Q: What surface does this minibinder cover on its target, a bacterial methylated-DNA--[protein]-cysteine S-methyltransferase?

A: A largely nonpolar patch formed by a helix, the end of another helix and neighboring loops. All structures and binding outcomes here come from computed predictions, not measurements.

Q: Here is the target: MRAHSAKEDRNLPARGRRGAPRFTSEAVRHCLRDTAFGPVAVLWSAEVRAPGIVRILLSKPGLPAPRSLATQFSGSASSSCREIGLVLDRIEAFLCGEDIRFSLDTVRLDLCPPFQRRVLRAVHAIRRGRVGTYRLIAARADVPGGARATGTALATNPFPLVIPCHRVIRSDGSPGGYGGGAGMKRALLAMEGVVFHASGKVVLRKGAHPPDRPVPGFCG

And the starting binder: MEEYRIDESKVENPKYVLYKVRLDGKIKSFVLVDKKEKKVIEIFSKNEKAKKAAEKLLKELGI

Computed backbone of the complex, before any changes:
């Protein structure tokens, strides 16, 4: 016969949420920076050796990052440090079209589920001026045929720009969605040397796409 | 009235010229223009004021 009480199971998880971990190593702070695409918020933790970014919030039409910040991270304090300020300086420059390459050292990729972590690492390898497909990224993340799961993992990318998910497109060349909005994705791709057909699909050069091979980001 | 300025970006693209539209030193709009046809492909603006300013400035450039 069944041994479990549903009442007891529900109580344990809820209690953990309210009591202990909210104030300890999870002192999440935020820093806002106005950019060419509206404000960007960096959420970061002062944990351990060096500041680590836990989330980057982009503005998009109808939803500026300060509003998302107030809704999702209402308990975070406004604070900056040298390392976070430098990342925001690079984000600002990147959004103005400068050739910036971000290190993964400043983001808390360890907080992502293992599958998402593999997807984000594969996307990080896509260099400026190149694109990859959801199918290629799924293959690199060791989930062949998992383009939909890859799309979900990228839709919840906590580190846009550092992890350049704007460089991931559909196999037919259509850009797909983006956390900063479709206009921002197109602008970033154009800044990176990508050209579009009148249909809005990415123009693929010889050997660029779509080889669905397991080497992400090589389009040229 | 507010004074918007337009500058060509240093960004390189094989088909497009990217313009930056600024107000008080801050970028308010990007404009993507076809190099050969000098035709506006898209204006990426924060608000309608910046979009209208970009359109006016582009007209003054002959685009």
């Amino acid at each position: 016969m069944r041994a479990h009480s549903a009442k007891e199971d529900r109580n344990l998880p809820a209690r953990g949420r309210r009591g202990a971990p909210r104030f300890t190593s999870e002192a999440v702070r935020h820093c806002l920076r106005d950019t060419a695409f509206g404000p960007v918020a960096v959420l970061w933790s002062a944990e351990v050796r060096a500041p680590g970014i836990v989330r980057i919030l982009l503005s998009k039409p109808g939803l500026p990052a300060p509003r998302s910040l107030a809704t999702q991270f209402s308990g975070s304090a406004s604070s900056s440090c040298r390392e976070i300020g430098l990342v925001l300086d690079r984000i600002e420059a990147f959004l103005c079209g400068e050739d910036i390459r971000f290190s993964l050292d400043t983001v808390r990729l360890d907080l992502c589920p293992p599958f998402q972590r593999r997807v984000l690492r594969a996307v990080h390898a896509i260099r400026r001026g190149r694109v990859g497909t959801y199918r290629l990224i799924a293959a690199r993340a060791d989930v062949p045929g998992g383009a939909r799961a890859t799309g979900t993992a990228l839709a919840t990318n906590p580190f846009p720009l550092v992890i350049p998910c704007h460089r991931v497109i559909r196999s037919d060349g259509s850009p797909g969605g983006y956390g900063g909005g479709a206009g921002m994705k197109r602008a970033l791709l154009a800044m990176e040397g990508v050209v579009f057909h009148a249909s809005g699909k990415v123009v693929l050069r010889k050997g660029a796409h779509p080889p669905d091979r397991p080497v992400p980001g090589f389009c040229g | 009235m507010e004074e918007y300025r337009i500058d060509e970006s240093k960004v390189e693209n094989p088909k497009y010229v990217l313009y930056k539209v600024r107000l008080d030193g801050k970028i308010k709009s990007f404009v993507l223009v076809d190099k050969k046809e000098k035709k506006v492909i898209e204006i990426f603006s924060k608000n309608e004021k910046a979009k209208k300013a970009a359109e006016k400035l582009l007209k003054e450039l002959g685009i």

Rate K26→R with F44→D as positive, negative or null for affinity.

A: Strongly negative, the prediction says. Binder K26 only grazes target D34, but binder F44, in a loop, lies against target helix residues G183, R186 and A187. The variant cannot be placed reliably. Trading a broad ring for a small charged group plausibly spoils that packing, though the substitutions are not separated.

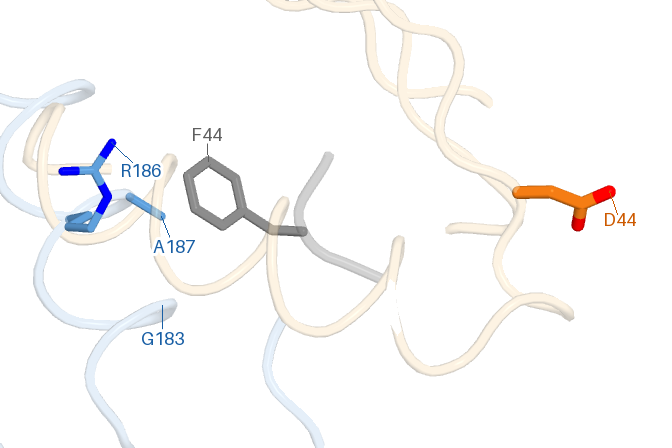
F44→D overlaid on the earlier pose, with the old side chain gray, the new one orange, and target G183, R186 and A187 blue. Here and below, any dashes link polar atoms that lie close in one sampled model; the description keeps to bonds found in a majority of the models.

Q: Does L18→M with K20→A leave binding unchanged?

A: No, predicted binding goes up. On the binder's second strand, position 18 touches target M191 as either residue, while alanine gives up K20's hydrogen bond to the target C96 backbone. These contacts do not explain the gain. Both substitutions carry forward in the best design so far.

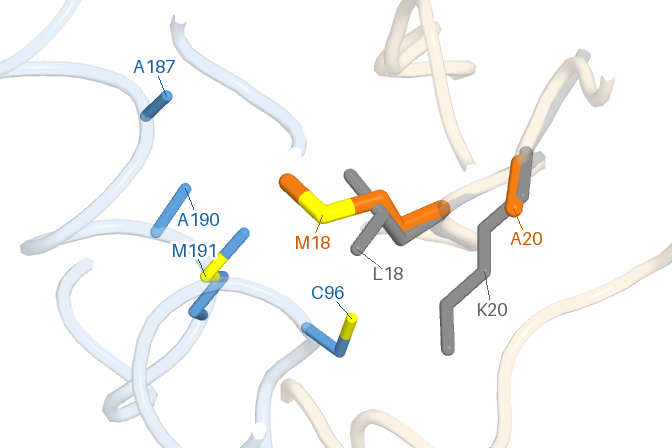
L18→M and K20→A near target C96, A187, A190 and M191.

Q: Could N13→V with K28→R weaken the interaction?

A: Yes, it is expected to weaken greatly. Binder loop residue N13 hydrogen-bonds to the backbone of target A190 and V194, whereas binder K28 merely brushes target D34 and A36. No dependable pose emerges, but valine's side chain cannot form those bonds, a plausible cause.

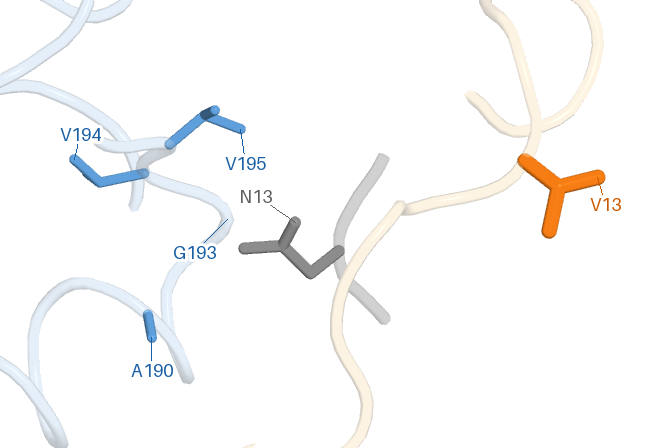
N13→V overlaid on the earlier pose, near target A190, G193 and V194.

Q: How does P14→Q with K28→E rate for affinity?

A: Very negative, as modelled. Binder P14 rests against target G193 and V195, and the variant's contacts are uncertain. Glutamine may loosen a loop that proline stiffens, although reversing the charge at binder position 28 could also matter.

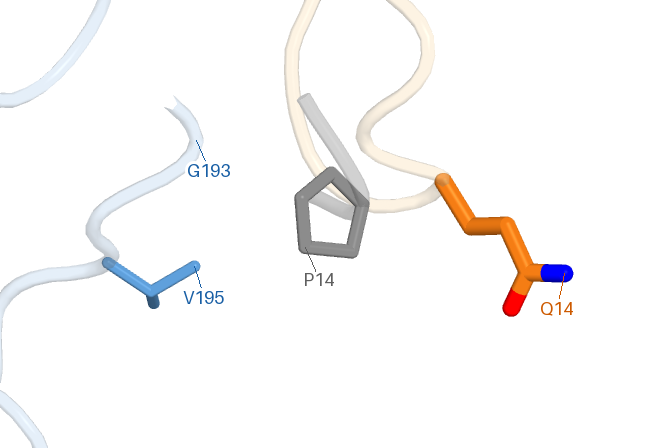
P14→Q overlaid on the earlier pose, beside target G193 and V195.

Q: Is binding unchanged by K15→R with K46→S?

A: No, computed binding falls sharply. Both lysines sit in binder loops: K15 meets target V195, while K46 touches target F37 and hydrogen-bonds to the target S59 backbone. Serine has far less reach and arginine a bulkier tip, but without a trustworthy new pose the cause stays open.

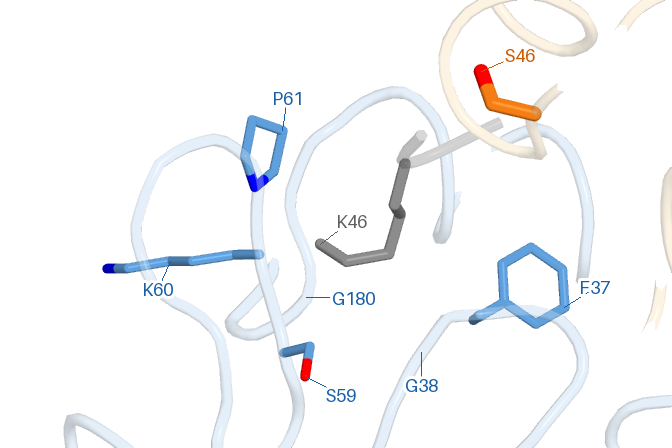
K46→S overlaid on the earlier pose, near target F37, S59 and P61.

Q: Could I27→F with E42→R weaken binding?

A: Yes, a large loss is predicted. Binder I27, on the third strand, contacts target A36 and C96; binder E42, on the fourth, forms a salt bridge with target R186. The variant finds no convincing placement. Arginine would put like charges together, and phenylalanine may fit poorly too.

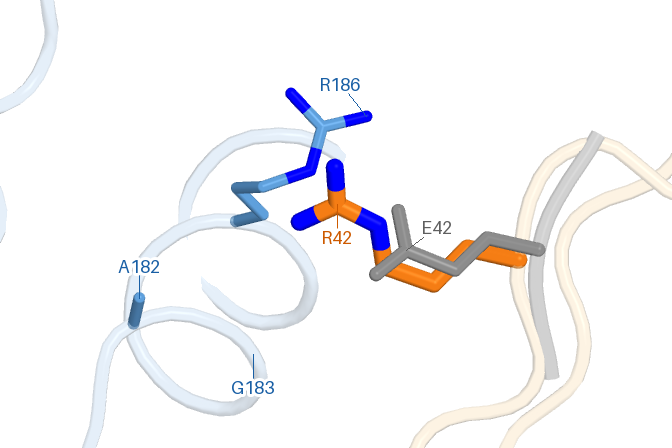
E42→R overlaid on the earlier pose, near target G183 and R186.

Q: Is N13→D with I27→L positive, negative or null?

A: Strongly negative in the prediction, with a different pose. Binder L27 still meets target A36 and C96. Binder D13 pairs with target R186 instead of bonding to the backbone. Aspartate lacks asparagine's hydrogen-bond donor, so the loop may lose its anchor despite gaining a salt bridge.

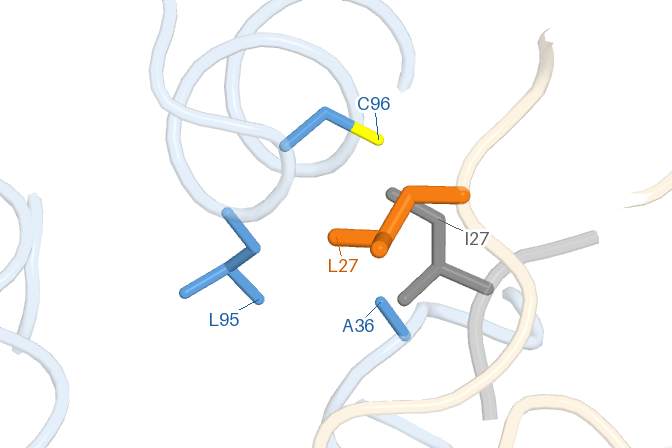
I27→L beside target A36, L95 and C96.

Q: Does N13→L with K46→Q leave binding as it is?

A: No, modelled binding goes down. Binder L13 swaps the backbone hydrogen bonds for packing against target A190 and F196, and binder position 46 moves from target F37 and S59 to D34 and T35. The pose shifts, taking binder P14 and K15 off target V195. The new packing apparently does not repay those losses.

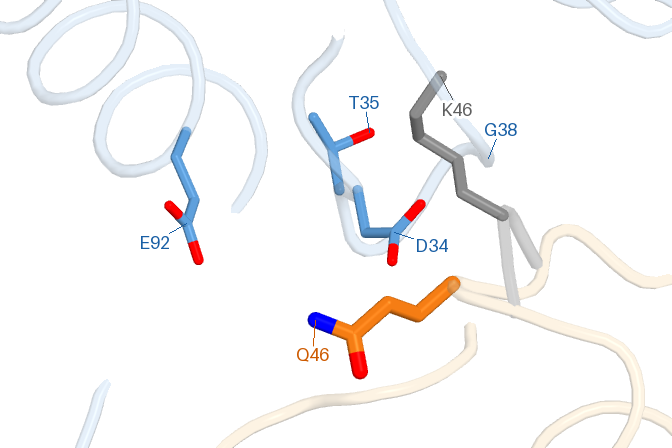
K46→Q near target D34 and T35, with the old binder overlaid on the new pose.

Q: Might L32→A with F44→L weaken the interaction?

A: Yes, severely, by prediction. Shortening binder strand residue L32 removes its contact with target A190. Binder L44 keeps target G183 and A187 and reaches F37, but loses R186, while binder M18 leaves target M191. The smaller side chains probably cover the helix less fully.

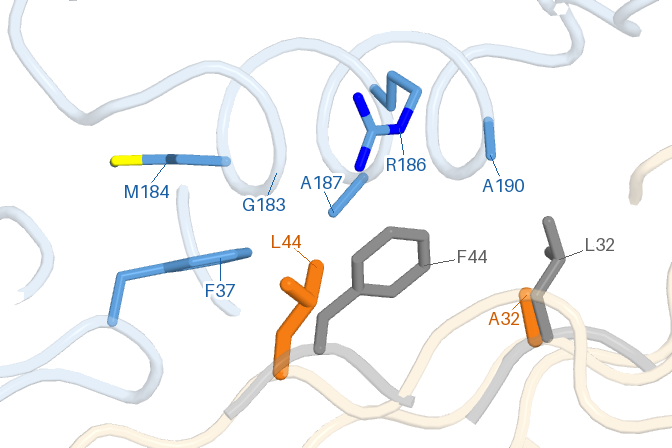
L32→A and F44→L near target F37, G183, R186, A187 and A190.

Q: Rate I27→L with L57→F for affinity.

A: Heavily negative, as computed, with no reliable pose. Binder I27 touches target A36 and C96, while L57, in the binder's helix, has no lasting target contact. Altered branching at the interface or added bulk within the binder could be responsible.

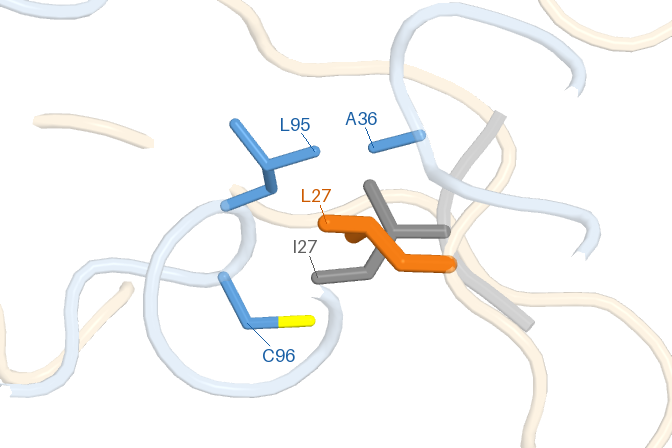
I27→L near target A36, L95 and C96.

Q: Does binding stay the same with E42→R and F44→L?

A: No, it is expected to drop steeply. Binder E42 and F44 both engage target R186, one through charge and the other through packing. The variant's placement is unresolved, but charge repulsion and a smaller nonpolar surface could undermine the same spot.

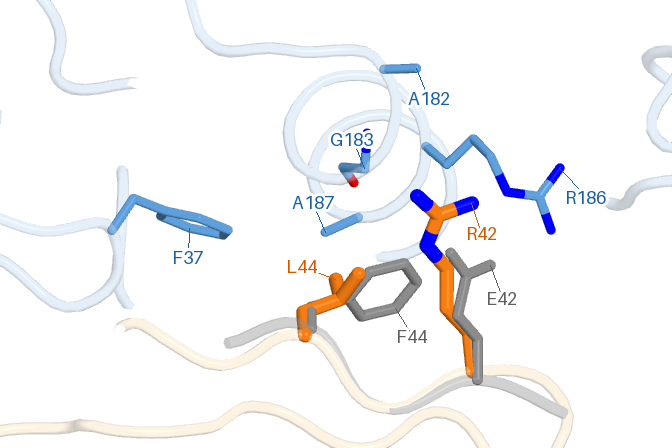
E42→R and F44→L overlaid on the earlier pose, near target G183, R186 and A187.

Q: Could N13→F with I27→W weaken binding?

A: Yes, predicted binding is far weaker, and the new contacts cannot be trusted. Phenylalanine cannot reproduce binder N13's hydrogen bonds to target A190 and V194, and tryptophan may be too large beside target A36 and C96.

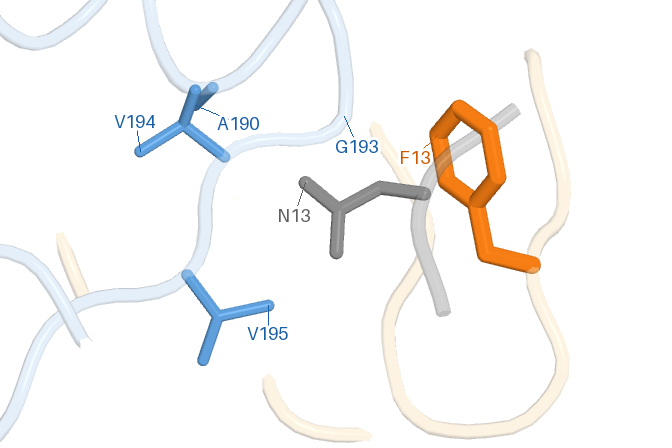
N13→F overlaid on the earlier pose, near target A190, G193 and V194.

Q: Positive, negative or null for M18→F with F30→L?

A: Null, most likely, in the prediction. Binder F18 extends from target M191 to A187 and A190. On the next strand, binder L30 retains target A36 and F37 but loses C96 and M191. Gains and losses may cancel, and neither substitution is kept.

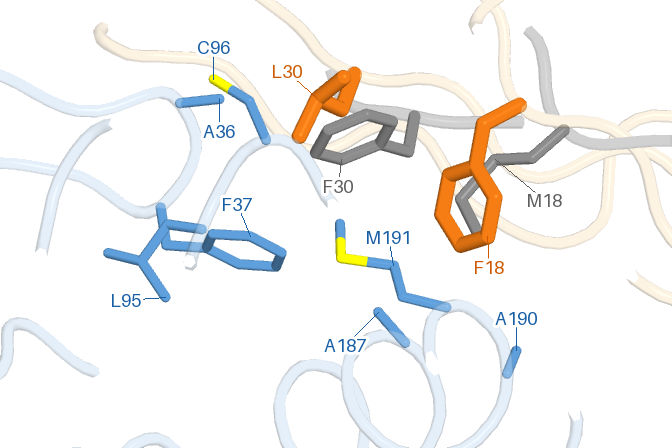
M18→F and F30→L among target A36, F37, C96, A187, A190 and M191.

Q: Does S9→Y with M18→L leave binding unchanged?

A: No, predicted binding rises greatly. Binder loop residue S9 has no stable target contact, whereas tyrosine hydrogen-bonds to the target C96 backbone and lies against target M191. Binder position 18, leucine again, still meets M191. The pose shifts: binder K15 reaches target F196 and A198, and binder N13 releases target A190. Tyrosine's ring and hydroxyl offer a plausible explanation, though its effect is not isolated. This becomes the best design so far.

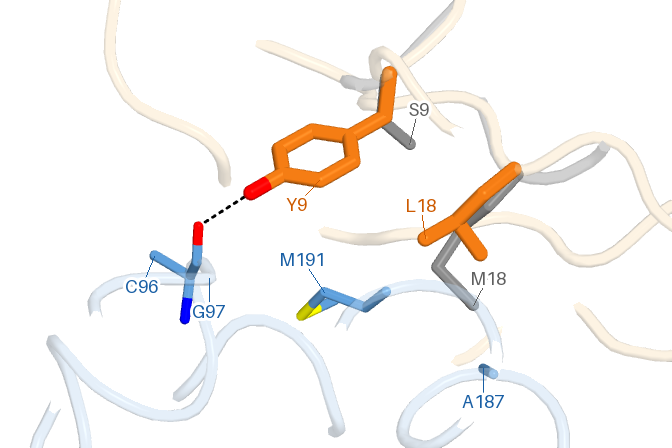
S9→Y and M18→L near target C96 and M191, with the old binder overlaid on the new pose.

Q: Could K46→S with A50→I weaken the interaction?

A: Unlikely; it is predicted to strengthen it, and both substitutions are kept. Binder K46 now lies against target P39, S59 and P64, while serine only skims the prolines. Position 50, in the binder's helix, makes no consistent target contact either way. Binder I27 gains contact with target C96, but the improvement is not clearly explained. K46→S fares badly alongside K15→R, so the accompanying substitution or the pose seems to matter.

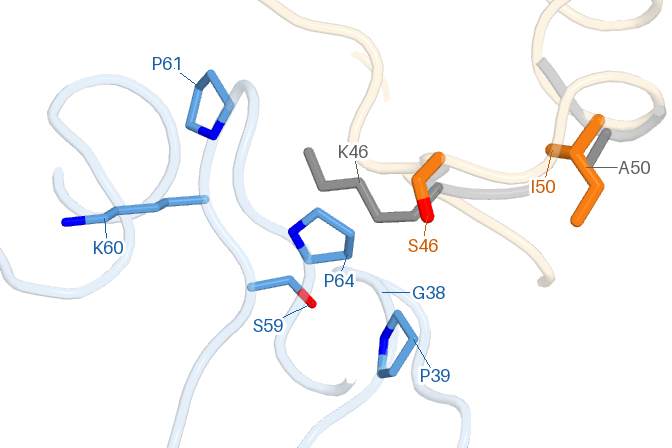
K46→S and A50→I, shown with target P39, S59 and P64.

Q: Which design is best overall?

A: The one carrying S9→Y, K20→A, K46→S and A50→I. It is predicted to bind far better than the start, with a confidently modelled interface.

Its sequence is: MEEYRIDEYKVENPKYVLYAVRLDGKIKSFVLVDKKEKKVIEIFSSNEKIKKAAEKLLKELGI

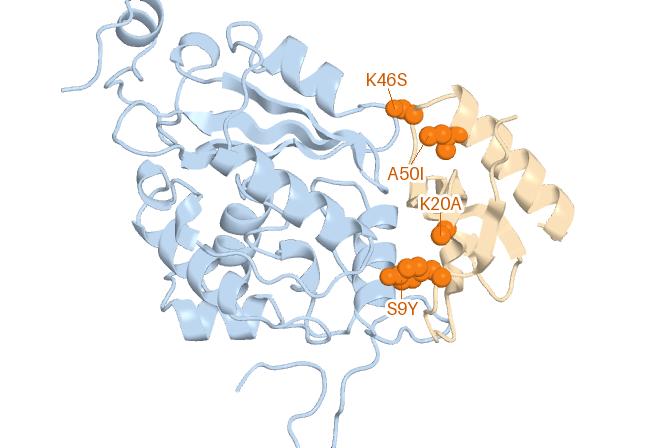
The final complex, with the target pale blue, the binder pale orange and side chains that differ from the start as orange spheres.

Q: What does this target want from a binder?

A: The predictions favor broad nonpolar coverage. Binder F44 and L32 cover the target helix around G183 and A187, while binder Y9, L18 and F30 gather around target M191, and binder I27 meets target C96. Binder P14, K15 and Y16 follow the target loop from V195 to G200.

They also favor side chains that donate hydrogen bonds to exposed backbone: binder Y9 to target C96, and binder N13 to target V194. Binder positions 20 and 46 can be small.

They disfavor variants that replace binder N13, P14 or I27, shrink F44 or L32, or put arginine at position 42 near target R186. Because the substitutions come in pairs, each single-position preference remains an inference.